Researcher: The target is an RNA-binding S4 domain-containing protein from Roseobacteraceae: MTDSSGIPSMRIDKWLWHARFFKTRGRASEIAGSGGLRVNGARISKPAHLVRVGDVLTFQQERQTRIVEITRMTERRGPAPEAQSAYIDCSPEPVHDPGAPQSLPGRPDKKQRRQARQSGLGRLE

The starting binder is a 114-residue nanobody: QVQLQESGGGLVQAGGSLRLSCAASGSTISNKWSGWYRQAPGKQREFVAISRNERTNYAGSVKGRFTISRDNAKNTVYLQMNSLEPEDTAVYYCNVLLDLRFYWGQGTQVTVSA

Here is the predicted structure of the unmutated complex.
């Protein structure tokens, strides 16, 4: 899919959901339609607004200002590492001191640690 | 108004190296996100590298071969490109994030021959 310039594009609400900034597409649509989301500095109001690689999104997520640059259009809402590969996090540092984690969304997922040892310890389901 | 001027492109054989420069005027790039994208003919523009202070990010395809750096006193960002491959052939654009949007240079051509 491409826009009028021939560059691939997709709806901003779908991209935000695929990139895991919001848990549901409905929530992403609400945020995109609320007037609290900017694309390249310009406020947008339609959840169907098209975005493309190189666009800079500014929005609030759980009271944190997020500034992200889209680096890839997404095909699905995949696992967190896949989602994180679709953008560069340019968000301001949290107010907290140095040593805080980078401004990436969320804390590391337990799955990312992959608990082979714990799976042996009695995943006795 | 901010203006970005790329230089350092050219023709190089595979395995060679080039260093791109992007000089900024009209605004400082100190403490700002600034970096490089590239666009090959018939392809979409793709991310290459970006940095702000000590934070850097690279596209997977260039990690280990390309190094972004900057000289804030000269208001300039650099891209050192080593072990160049024909797939690196593209117009390279620099950018800077200001006012919640990127400003772009005009681009410099890099051509890597087999």
């Amino acid at each position: 899919m491409t826009d009028s310039s021939g560059i691939p594009s997709m709806r901003i609400d779908k991209w935000l959901w695929h990139a895991r900034f919001f848990k549901t597409r409905g929530r992403a649509s609400e945020i995109a339609g609320s007037g609290g989301l900017r694309v390249n500095g310009a406020r947008i109001s339609k959840p169907a607004h098209l975005v493309r690689v190189g666009d800079v999104l500014t929005f609030q997520q759980e009271r944190q200002t997020r500034i992200v640059e889209i680096t890839r259009m997404t095909e699905r809402r995949g696992p967190a590492p896949e989602a994180q590969s679709a953008y560069i996090d340019c968000s301001p540092e949290p107010v907290h001191d140095p040593g805080a984690p980078q401004s990436l969304p969320g804390r590391p997922d337990k799955k990312q640690r992959r608990q082979a040892r714990q799976s042996g310890l009695g995943r006795l389901e | 108004q901010v203006q970005l001027q790329e230089s350092g492109g050219g023709l190089v054989q595979a395995g060679g190296s080039l260093r791109l420069s992007c000089a900024a005027s009209g605004s400082t790039i100190s403490n700002k996100w600034s970096g490089w994208y590239r666009q090959a003919p018939g392809k979409q523009r793709e991310f290459v590298a970006i940095s702000r202070n000590e934070r850097t990010n690279y596209a997977g395809s260039v990690k280990g071969r390309f190094t972004i750096s900057r000289d804030n006193a000269k208001n300039t960002v650099y891209l050192q490109m080593n072990s160049l491959e024909p797939e690196d052939t593209a117009v390279y654009y620099c950018n800077v994030l200001l006012d919640l949007r990127f400003y772009w240079g005009q681009g410099t051509q890099v051509t890597v021959s087999a």

How does it sit on the target?

Modeller: Every structure and binding effect I describe is a computational prediction, not a measurement. Numbering is sequential along each chain, with no antibody scheme.

In the binder's CDR3 loop, Leu97 lies against target Val56 and Cys90, Phe102 against target Val56 and Glu69, and Arg101 against target Asn40. Binder Leu100 touches target Thr58 and shares a backbone hydrogen bond with target Gly41. Trp33 in CDR1 rests on target Cys90. In CDR2, Asn57 meets target Ile88, and Arg55 forms a salt bridge with target Glu93.

The binder's framework also takes part. Tyr37 hydrogen bonds to target Glu69 and Arg45 to the backbone of target Val53, while Gln44 touches target Pro8 and Phe47 covers target Thr71 and Ile88.

Researcher: The first trial changes binder asparagine 57 to valine. Gain, loss, or wash?

Modeller: A large predicted loss. Asn57 sits against target Ile88 in the parent, meaning the best design so far, but the variant has no reliable pose. Valine might seem a natural partner for isoleucine, so perhaps the site needs a polar tip or dislikes branching near the backbone.

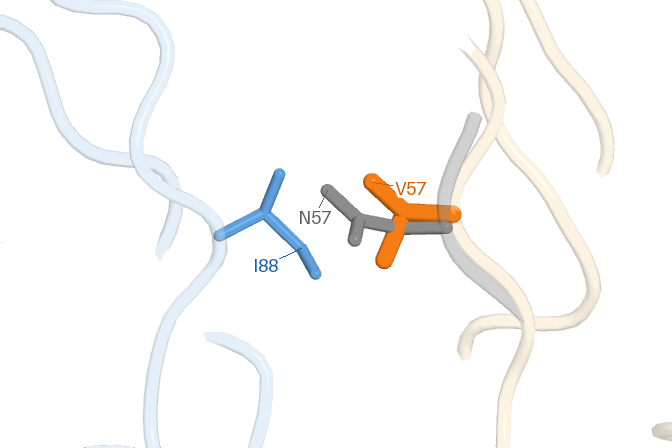
Asparagine 57 to valine near target Ile88, overlaid on the parent's pose, with the old side chain gray, the new one orange and target residues blue. In every panel, a dashed line is a polar contact in that particular model; the text counts only contacts that most of the models share.

Researcher: Suppose someone changes arginine 101 to tyrosine. Would that be an upgrade for binding?

Modeller: No, a steep predicted downgrade. Binder Arg101 leans on target Asn40, and with tyrosine the binder cannot be placed confidently. A rigid ring may fit that polar loop less well than a flexible chain.

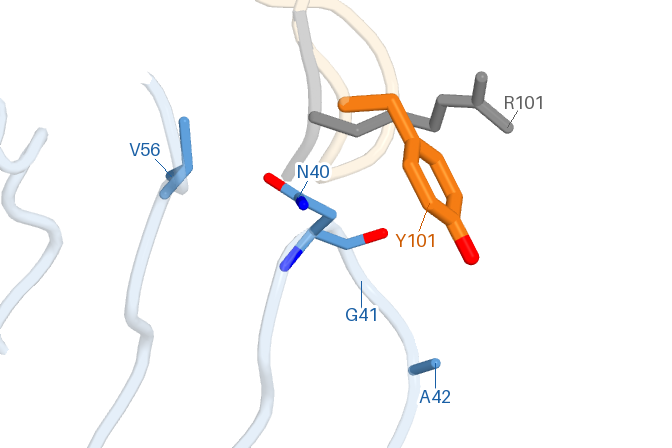
Arginine 101 to tyrosine, overlaid on the parent's pose, with target Asn40, Gly41, Ala42 and Val56.

Researcher: Is aspartate 99 to glutamate, with phenylalanine 102 to tyrosine, an improvement or a regression?

Modeller: A large predicted regression. In the parent, Asp99 only grazes target Gly41, while Phe102 contacts target Val56 and Glu69. The variant's pose is uncertain, and this trial alone cannot separate the two replacements.

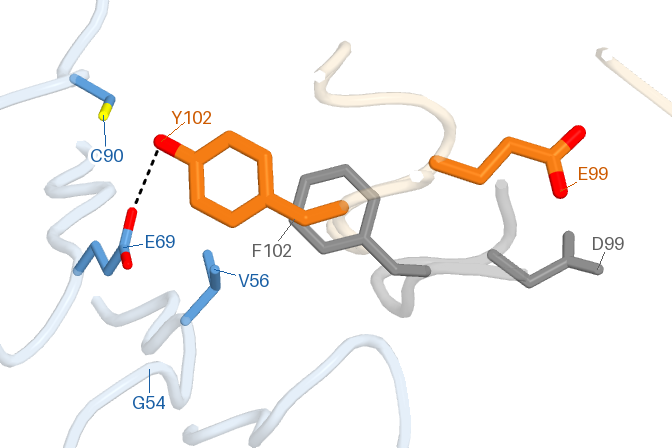
Phenylalanine 102 to tyrosine and aspartate 99 to glutamate, with target Gly54, Val56, Glu69 and Cys90.

Researcher: Does leucine 97 to glycine, with leucine 100 to threonine, make the binder stick better?

Modeller: No, predicted binding is far worse, with no dependable pose. The two leucines cover target Val56, Cys90 and Thr58. Glycine has no side chain and threonine is shorter and more polar, so lost hydrophobic packing is a plausible cause.

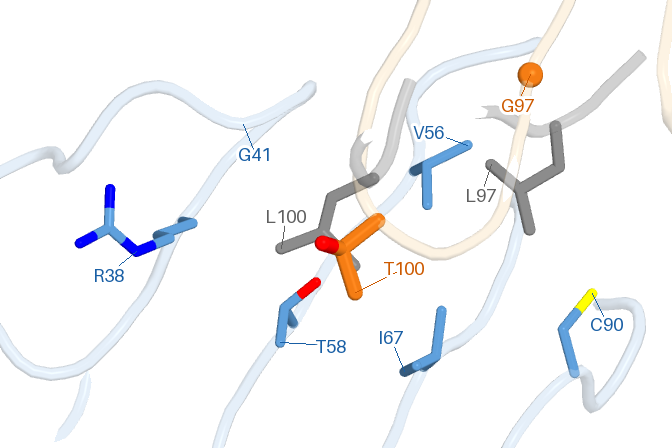
Leucine 100 to threonine and leucine 97 to glycine, with target Gly41, Val56, Thr58 and Cys90.

Researcher: What would you expect from isoleucine 50 to threonine plus arginine 101 to threonine?

Modeller: Expect much weaker binding. Binder Ile50 brushes target Glu69 and Ile88, and binder Arg101 meets target Asn40. No convincing pose emerges with the threonines, either of which may be too short to maintain those contacts.

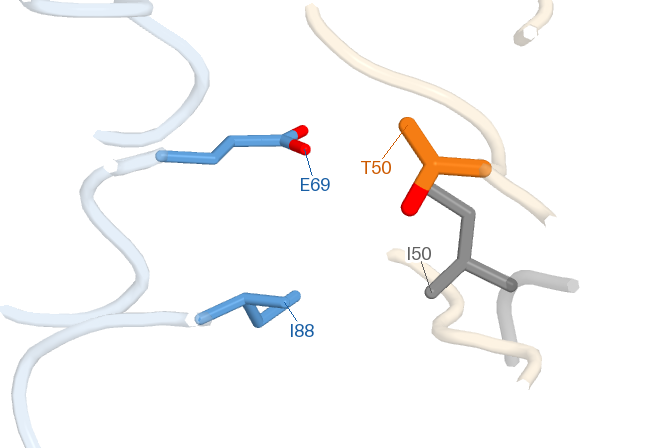
Isoleucine 50 to threonine, with target Glu69 and Ile88.

Researcher: Should I worry about what tryptophan 33 to phenylalanine does to binding?

Modeller: Yes, binding is predicted to worsen sharply. Binder Trp33 rests on target Cys90, and phenylalanine leaves the pose unresolved. An aromatic ring is apparently not enough; the indole's greater area or its NH group may matter.

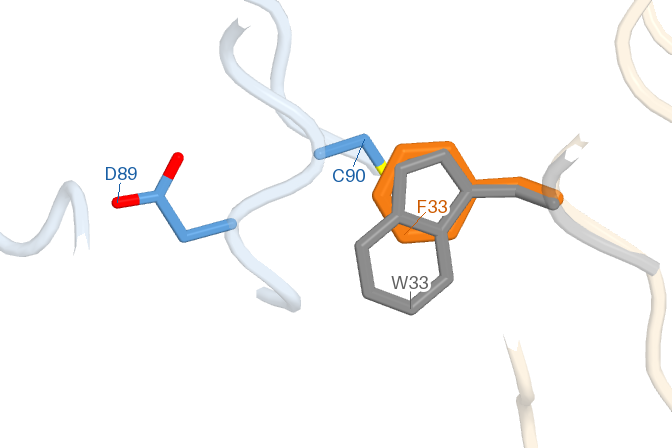
Tryptophan 33 to phenylalanine, overlaid on the parent's pose, with target Asp89 and Cys90.

Researcher: A quick check on tryptophan 33 to phenylalanine together with aspartate 99 to threonine: gain, loss, or wash?

Modeller: A heavy predicted loss, again without a trustworthy pose. Changing binder Asp99, which only skims target Gly41, does not make up for removing the tryptophan beside target Cys90.

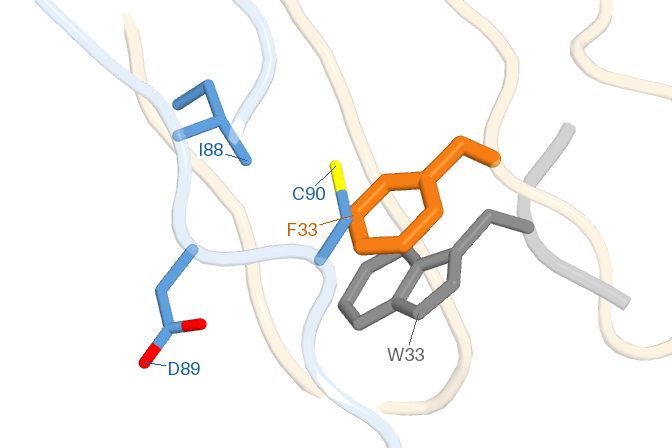
Tryptophan 33 to phenylalanine, with target Ile88, Asp89 and Cys90.

Researcher: Would lysine 32 to arginine be an upgrade?

Modeller: No, the prediction is more of a wash. Neither side chain makes a lasting contact with the target, and both carry a positive charge. The starting design remains the parent.

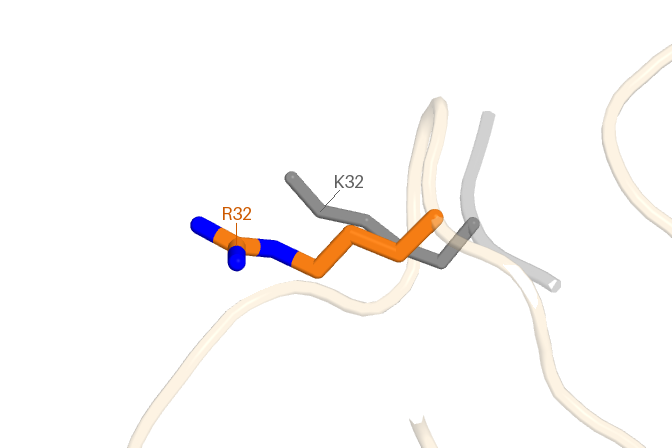
Lysine 32 to arginine, with no target residue close enough to draw.

Researcher: Is phenylalanine 102 to tyrosine, on its own, an improvement or a regression?

Modeller: A predicted improvement, and it becomes the parent. The pose shifts, and binder Tyr102 keeps the packing against target Val56 and Glu69 while adding a hydrogen bond to that glutamate. A hydroxyl is a good donor to a carboxylate, which may explain the gain. It also suggests that binder Glu99 was the trouble in the earlier pair, at least alongside this tyrosine.

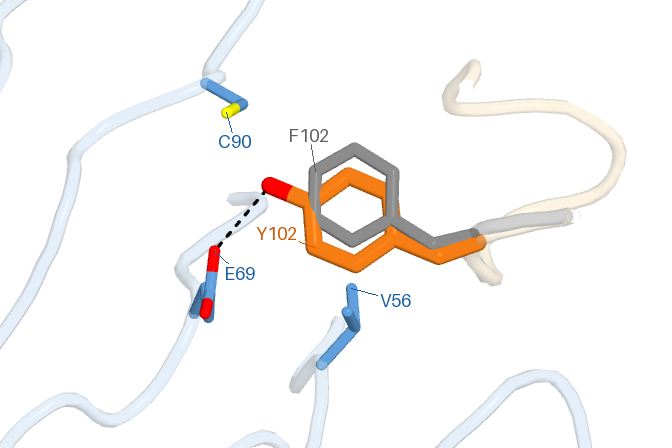
Phenylalanine 102 to tyrosine, with the old binder overlaid on the new pose, beside target Val56, Glu69 and Cys90.

Researcher: Does leucine 97 to methionine make this parent stick better?

Modeller: No, it makes predicted binding much worse. Binder Leu97 fits against target Val56 and Cys90, whereas the methionine variant has no clear placement. Both residues are hydrophobic, and the contacts do not explain so large a drop.

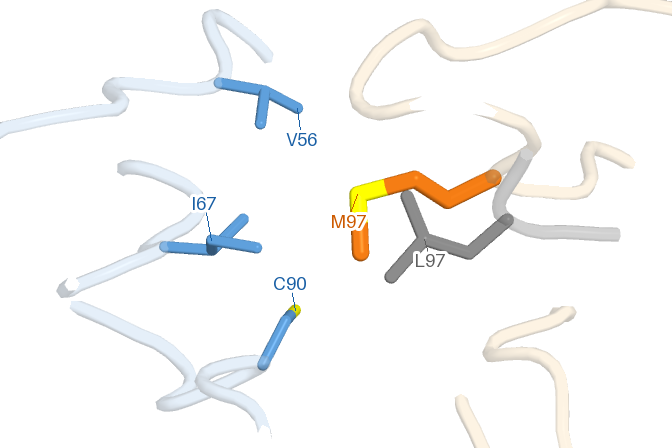
Leucine 97 to methionine, with target Val56, Ile67 and Cys90.

Researcher: What would you expect from asparagine 31 to arginine with arginine 55 to histidine?

Modeller: Expect far weaker binding, with the pose in doubt. Binder Asn31 has no steady partner, but Arg55 forms the salt bridge to target Glu93. Histidine is shorter and mostly neutral, so it probably cannot keep that bridge, though the other replacement may also contribute.

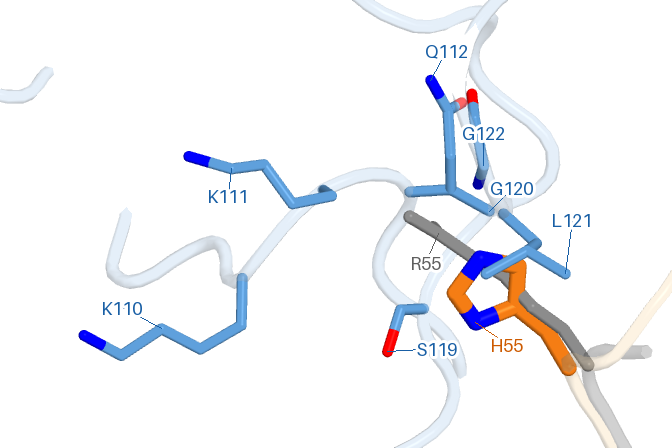
Arginine 55 to histidine, overlaid on the parent's pose, with target residues including Lys110, Lys111, Gln112 and Leu121.

Researcher: Should I worry about arginine 52 to lysine combined with tyrosine 102 to leucine?

Modeller: No, the pair is predicted to enhance binding, and both replacements carry forward. Binder position 52 has no steady target contact before or after. Leu102 gives up the tyrosine's hydrogen bond but packs against target Gly54 as well as Val56 and Glu69.

The pose shifts too. Binder Tyr37 gains contact with target Val53, binder Gln44 regains target Pro8, and binder Arg45 regains its bond to the backbone of target Val53. Binder Trp33 loses a hydrogen bond that it made in the parent to the backbone of target Cys90. The smaller leucine may let the framework settle closer, but neither replacement is tested alone.

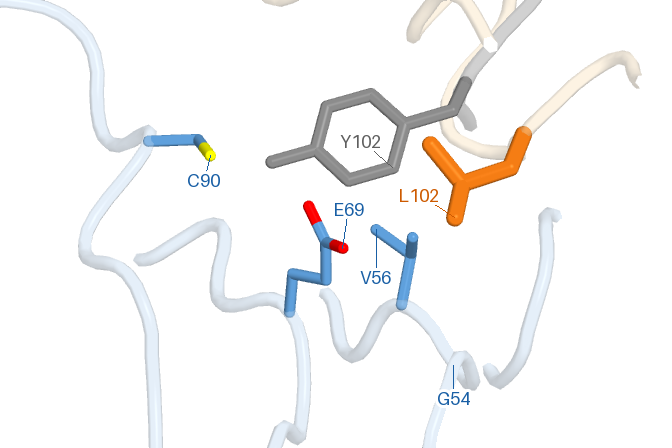
Tyrosine 102 to leucine, with target Gly54, Val56, Glu69 and Cys90.

Researcher: Glutamate 54 to alanine with threonine 56 to glycine: gain, loss, or wash?

Modeller: A large predicted loss, with no reliable pose. Neither binder residue holds a steady target contact, so contacts offer no explanation. Glycine might loosen CDR2, but that is conjecture.

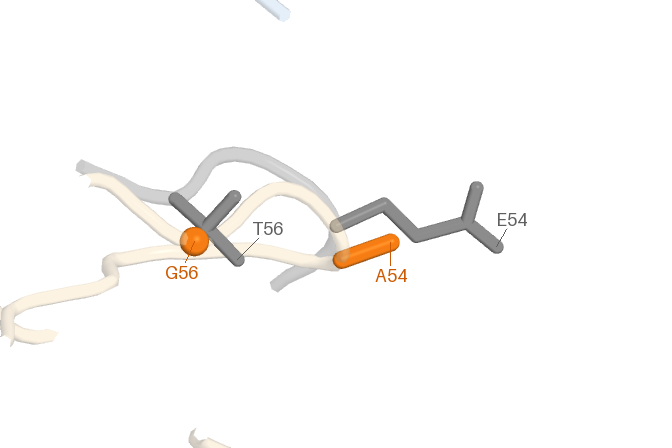
Threonine 56 to glycine and glutamate 54 to alanine, overlaid on the parent's pose, with no target residue close enough to draw.

Researcher: Suppose someone changes tryptophan 33 to leucine and leucine 102 to phenylalanine. An upgrade?

Modeller: No, a severe predicted downgrade that leaves the placement uncertain. The parent's Trp33 covers target Cys90, and its Leu102 meets target Gly54, Val56 and Glu69. The starting design accommodates phenylalanine at 102, so losing the indole is the likelier cause.

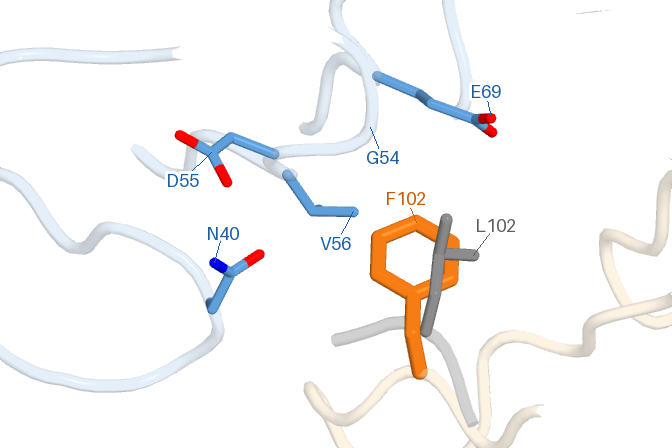
Leucine 102 to phenylalanine, overlaid on the parent's pose, with target Gly54, Val56 and Glu69.

Researcher: Is tryptophan 33 to histidine, with asparagine 57 to glutamine, an improvement or a regression?

Modeller: A major predicted regression. The parent's residues touch target Cys90 and Ile88 respectively, and the variant finds no convincing pose. Histidine offers a ring NH without the indole's area, hinting that size matters, although glutamine could share the blame.

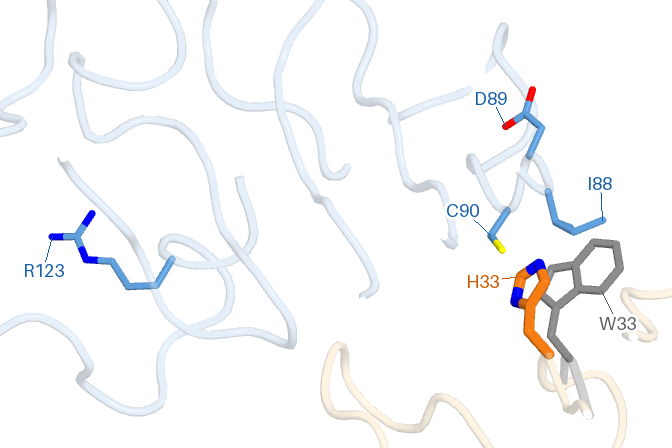
Tryptophan 33 to histidine, with target Ile88, Asp89, Cys90 and Arg123.

Researcher: Does arginine 101 to tryptophan, with leucine 102 to glutamate, make the binder stick better?

Modeller: No, computed binding is far worse and the pose is unresolved. Tryptophan may be too bulky beside target Asn40. Glutamate would bring a negative charge where leucine meets target Val56 and Glu69, risking both poor hydration and repulsion.

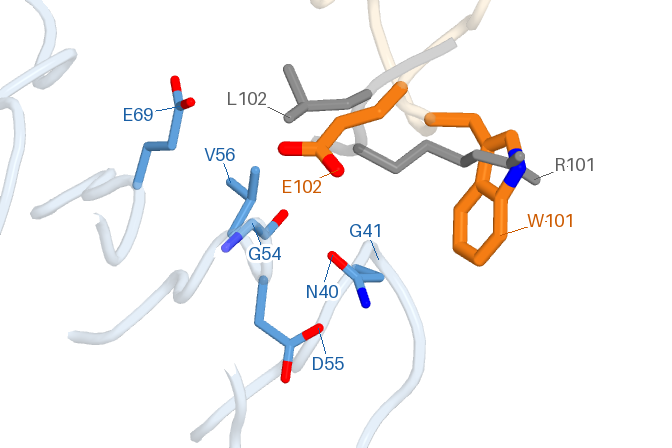
Leucine 102 to glutamate and arginine 101 to tryptophan, overlaid on the parent's pose, with target Asn40, Val56 and Glu69.

Researcher: What would you expect from isoleucine 50 to leucine plus threonine 56 to serine?

Modeller: Expect much weaker binding. In this parent, Ile50 lies against target Ile88, while binder Thr56 has no steady partner. The variant cannot be placed with confidence. Both replacements remove a branch next to the backbone, which might alter the shape of CDR2.

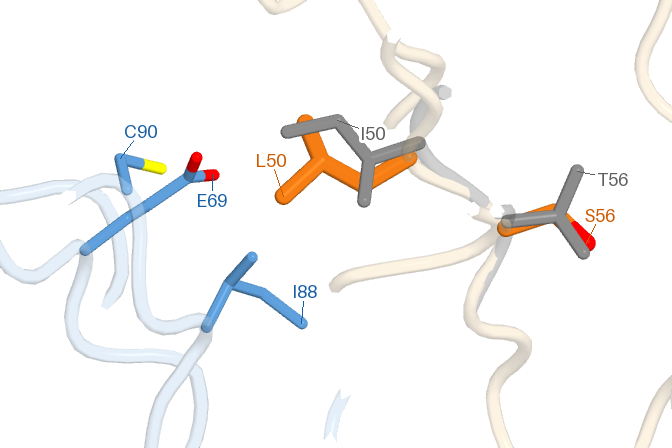
Isoleucine 50 to leucine and threonine 56 to serine, overlaid on the parent's pose, with target Glu69, Ile88 and Cys90.

Researcher: Should I worry about asparagine 57 to lysine together with leucine 97 to methionine?

Modeller: No, binding is predicted to improve, and this becomes the parent. Binder Lys57 keeps the contact with target Ile88 and adds a hydrogen bond to the backbone of target Tyr87, a job suited to a long hydrocarbon chain ending in an amine. Binder Met97 touches target Val56 and Cys90, as leucine did.

Methionine fares badly in the earlier parent, so its effect seems to depend on its surroundings, perhaps binder Lys57 or Leu102. Neither replacement can take sole credit.

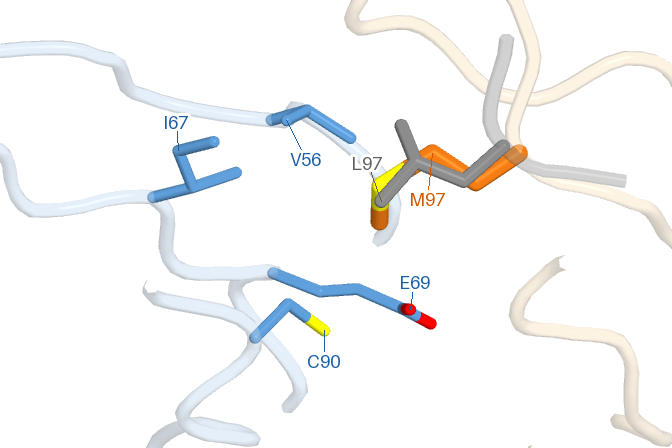
Leucine 97 to methionine, with target Val56, Ile67, Glu69 and Cys90.

Researcher: Isoleucine 50 to methionine with leucine 100 to aspartate: gain, loss, or wash?

Modeller: A predicted loss, so the parent stays. Binder Met50 still touches target Ile88. Binder Asp100 keeps the backbone bond to target Gly41 and gains a hydrogen bond to target Thr58, but loses leucine's packing against target Thr58 and Ile67. Binder Lys57 also loses its bond to target Tyr87, and binder Leu102 its contact with target Val56. The new polar bond apparently does not repay those losses.

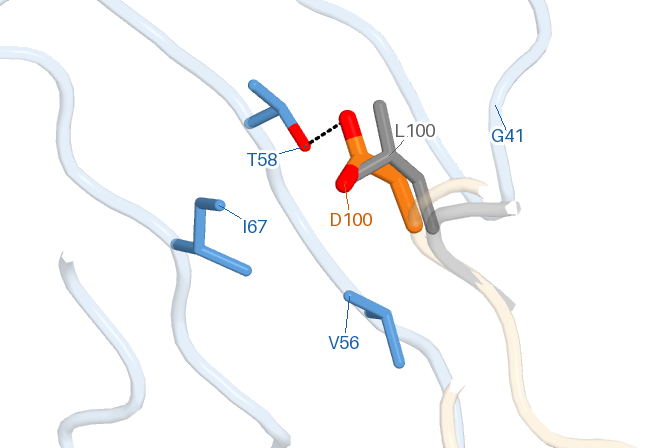
Leucine 100 to aspartate, with target Gly41, Val56, Thr58 and Ile67.

Researcher: Which design is best overall?

Modeller: The one carrying Lys52, Lys57, Met97 and Leu102. It is predicted to bind far better than the start, with a confidently modelled interface: QVQLQESGGGLVQAGGSLRLSCAASGSTISNKWSGWYRQAPGKQREFVAISKNERTKYAGSVKGRFTISRDNAKNTVYLQMNSLEPEDTAVYYCNVMLDLRLYWGQGTQVTVSA

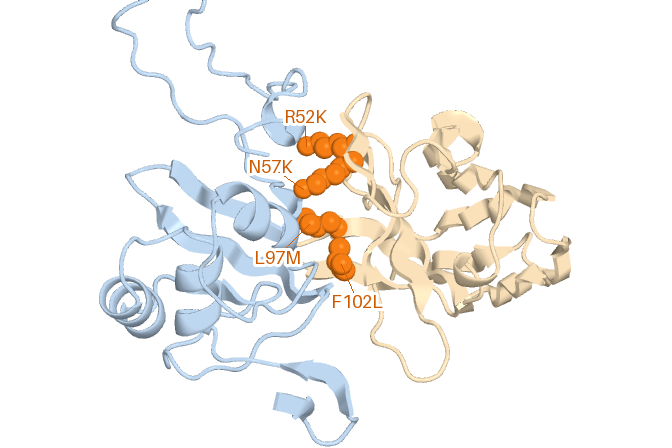
The final complex, with the target pale blue, the binder pale orange and side chains that differ from the start as orange spheres.

Researcher: What does this target want from a binder?

Modeller: The predictions favor hydrophobic cover over its strands. In CDR3, that means Met97 against target Val56 and Cys90, Leu100 against target Thr58 and Ile67, and Leu102 against target Gly54, Val56 and Glu69. Binder position 102 also accepts phenylalanine or tyrosine in earlier designs, while the choice of leucine or methionine at 97 appears to depend on context. Binder Trp33 supplies a broad ring at target Cys90, and binder Phe47 and Ile50 cover target Ile88.

Around that packing, they favor well-placed polar groups: binder Tyr37 bonding to target Glu69 and the backbone of target Ile70, binder Lys57 reaching the backbone of target Tyr87, the backbone of binder Leu100 pairing with target Gly41, and binder Arg101 lying along target Asn40.

They argue against shrinking binder Trp33, or placing valine at 57 or an aromatic ring at 101. On the less direct evidence of paired replacements, they also discourage acidic residues at binder positions 100 and 102, glutamate at 99, glycine at 97, and assuming that CDR2 residues without target contacts are free to change.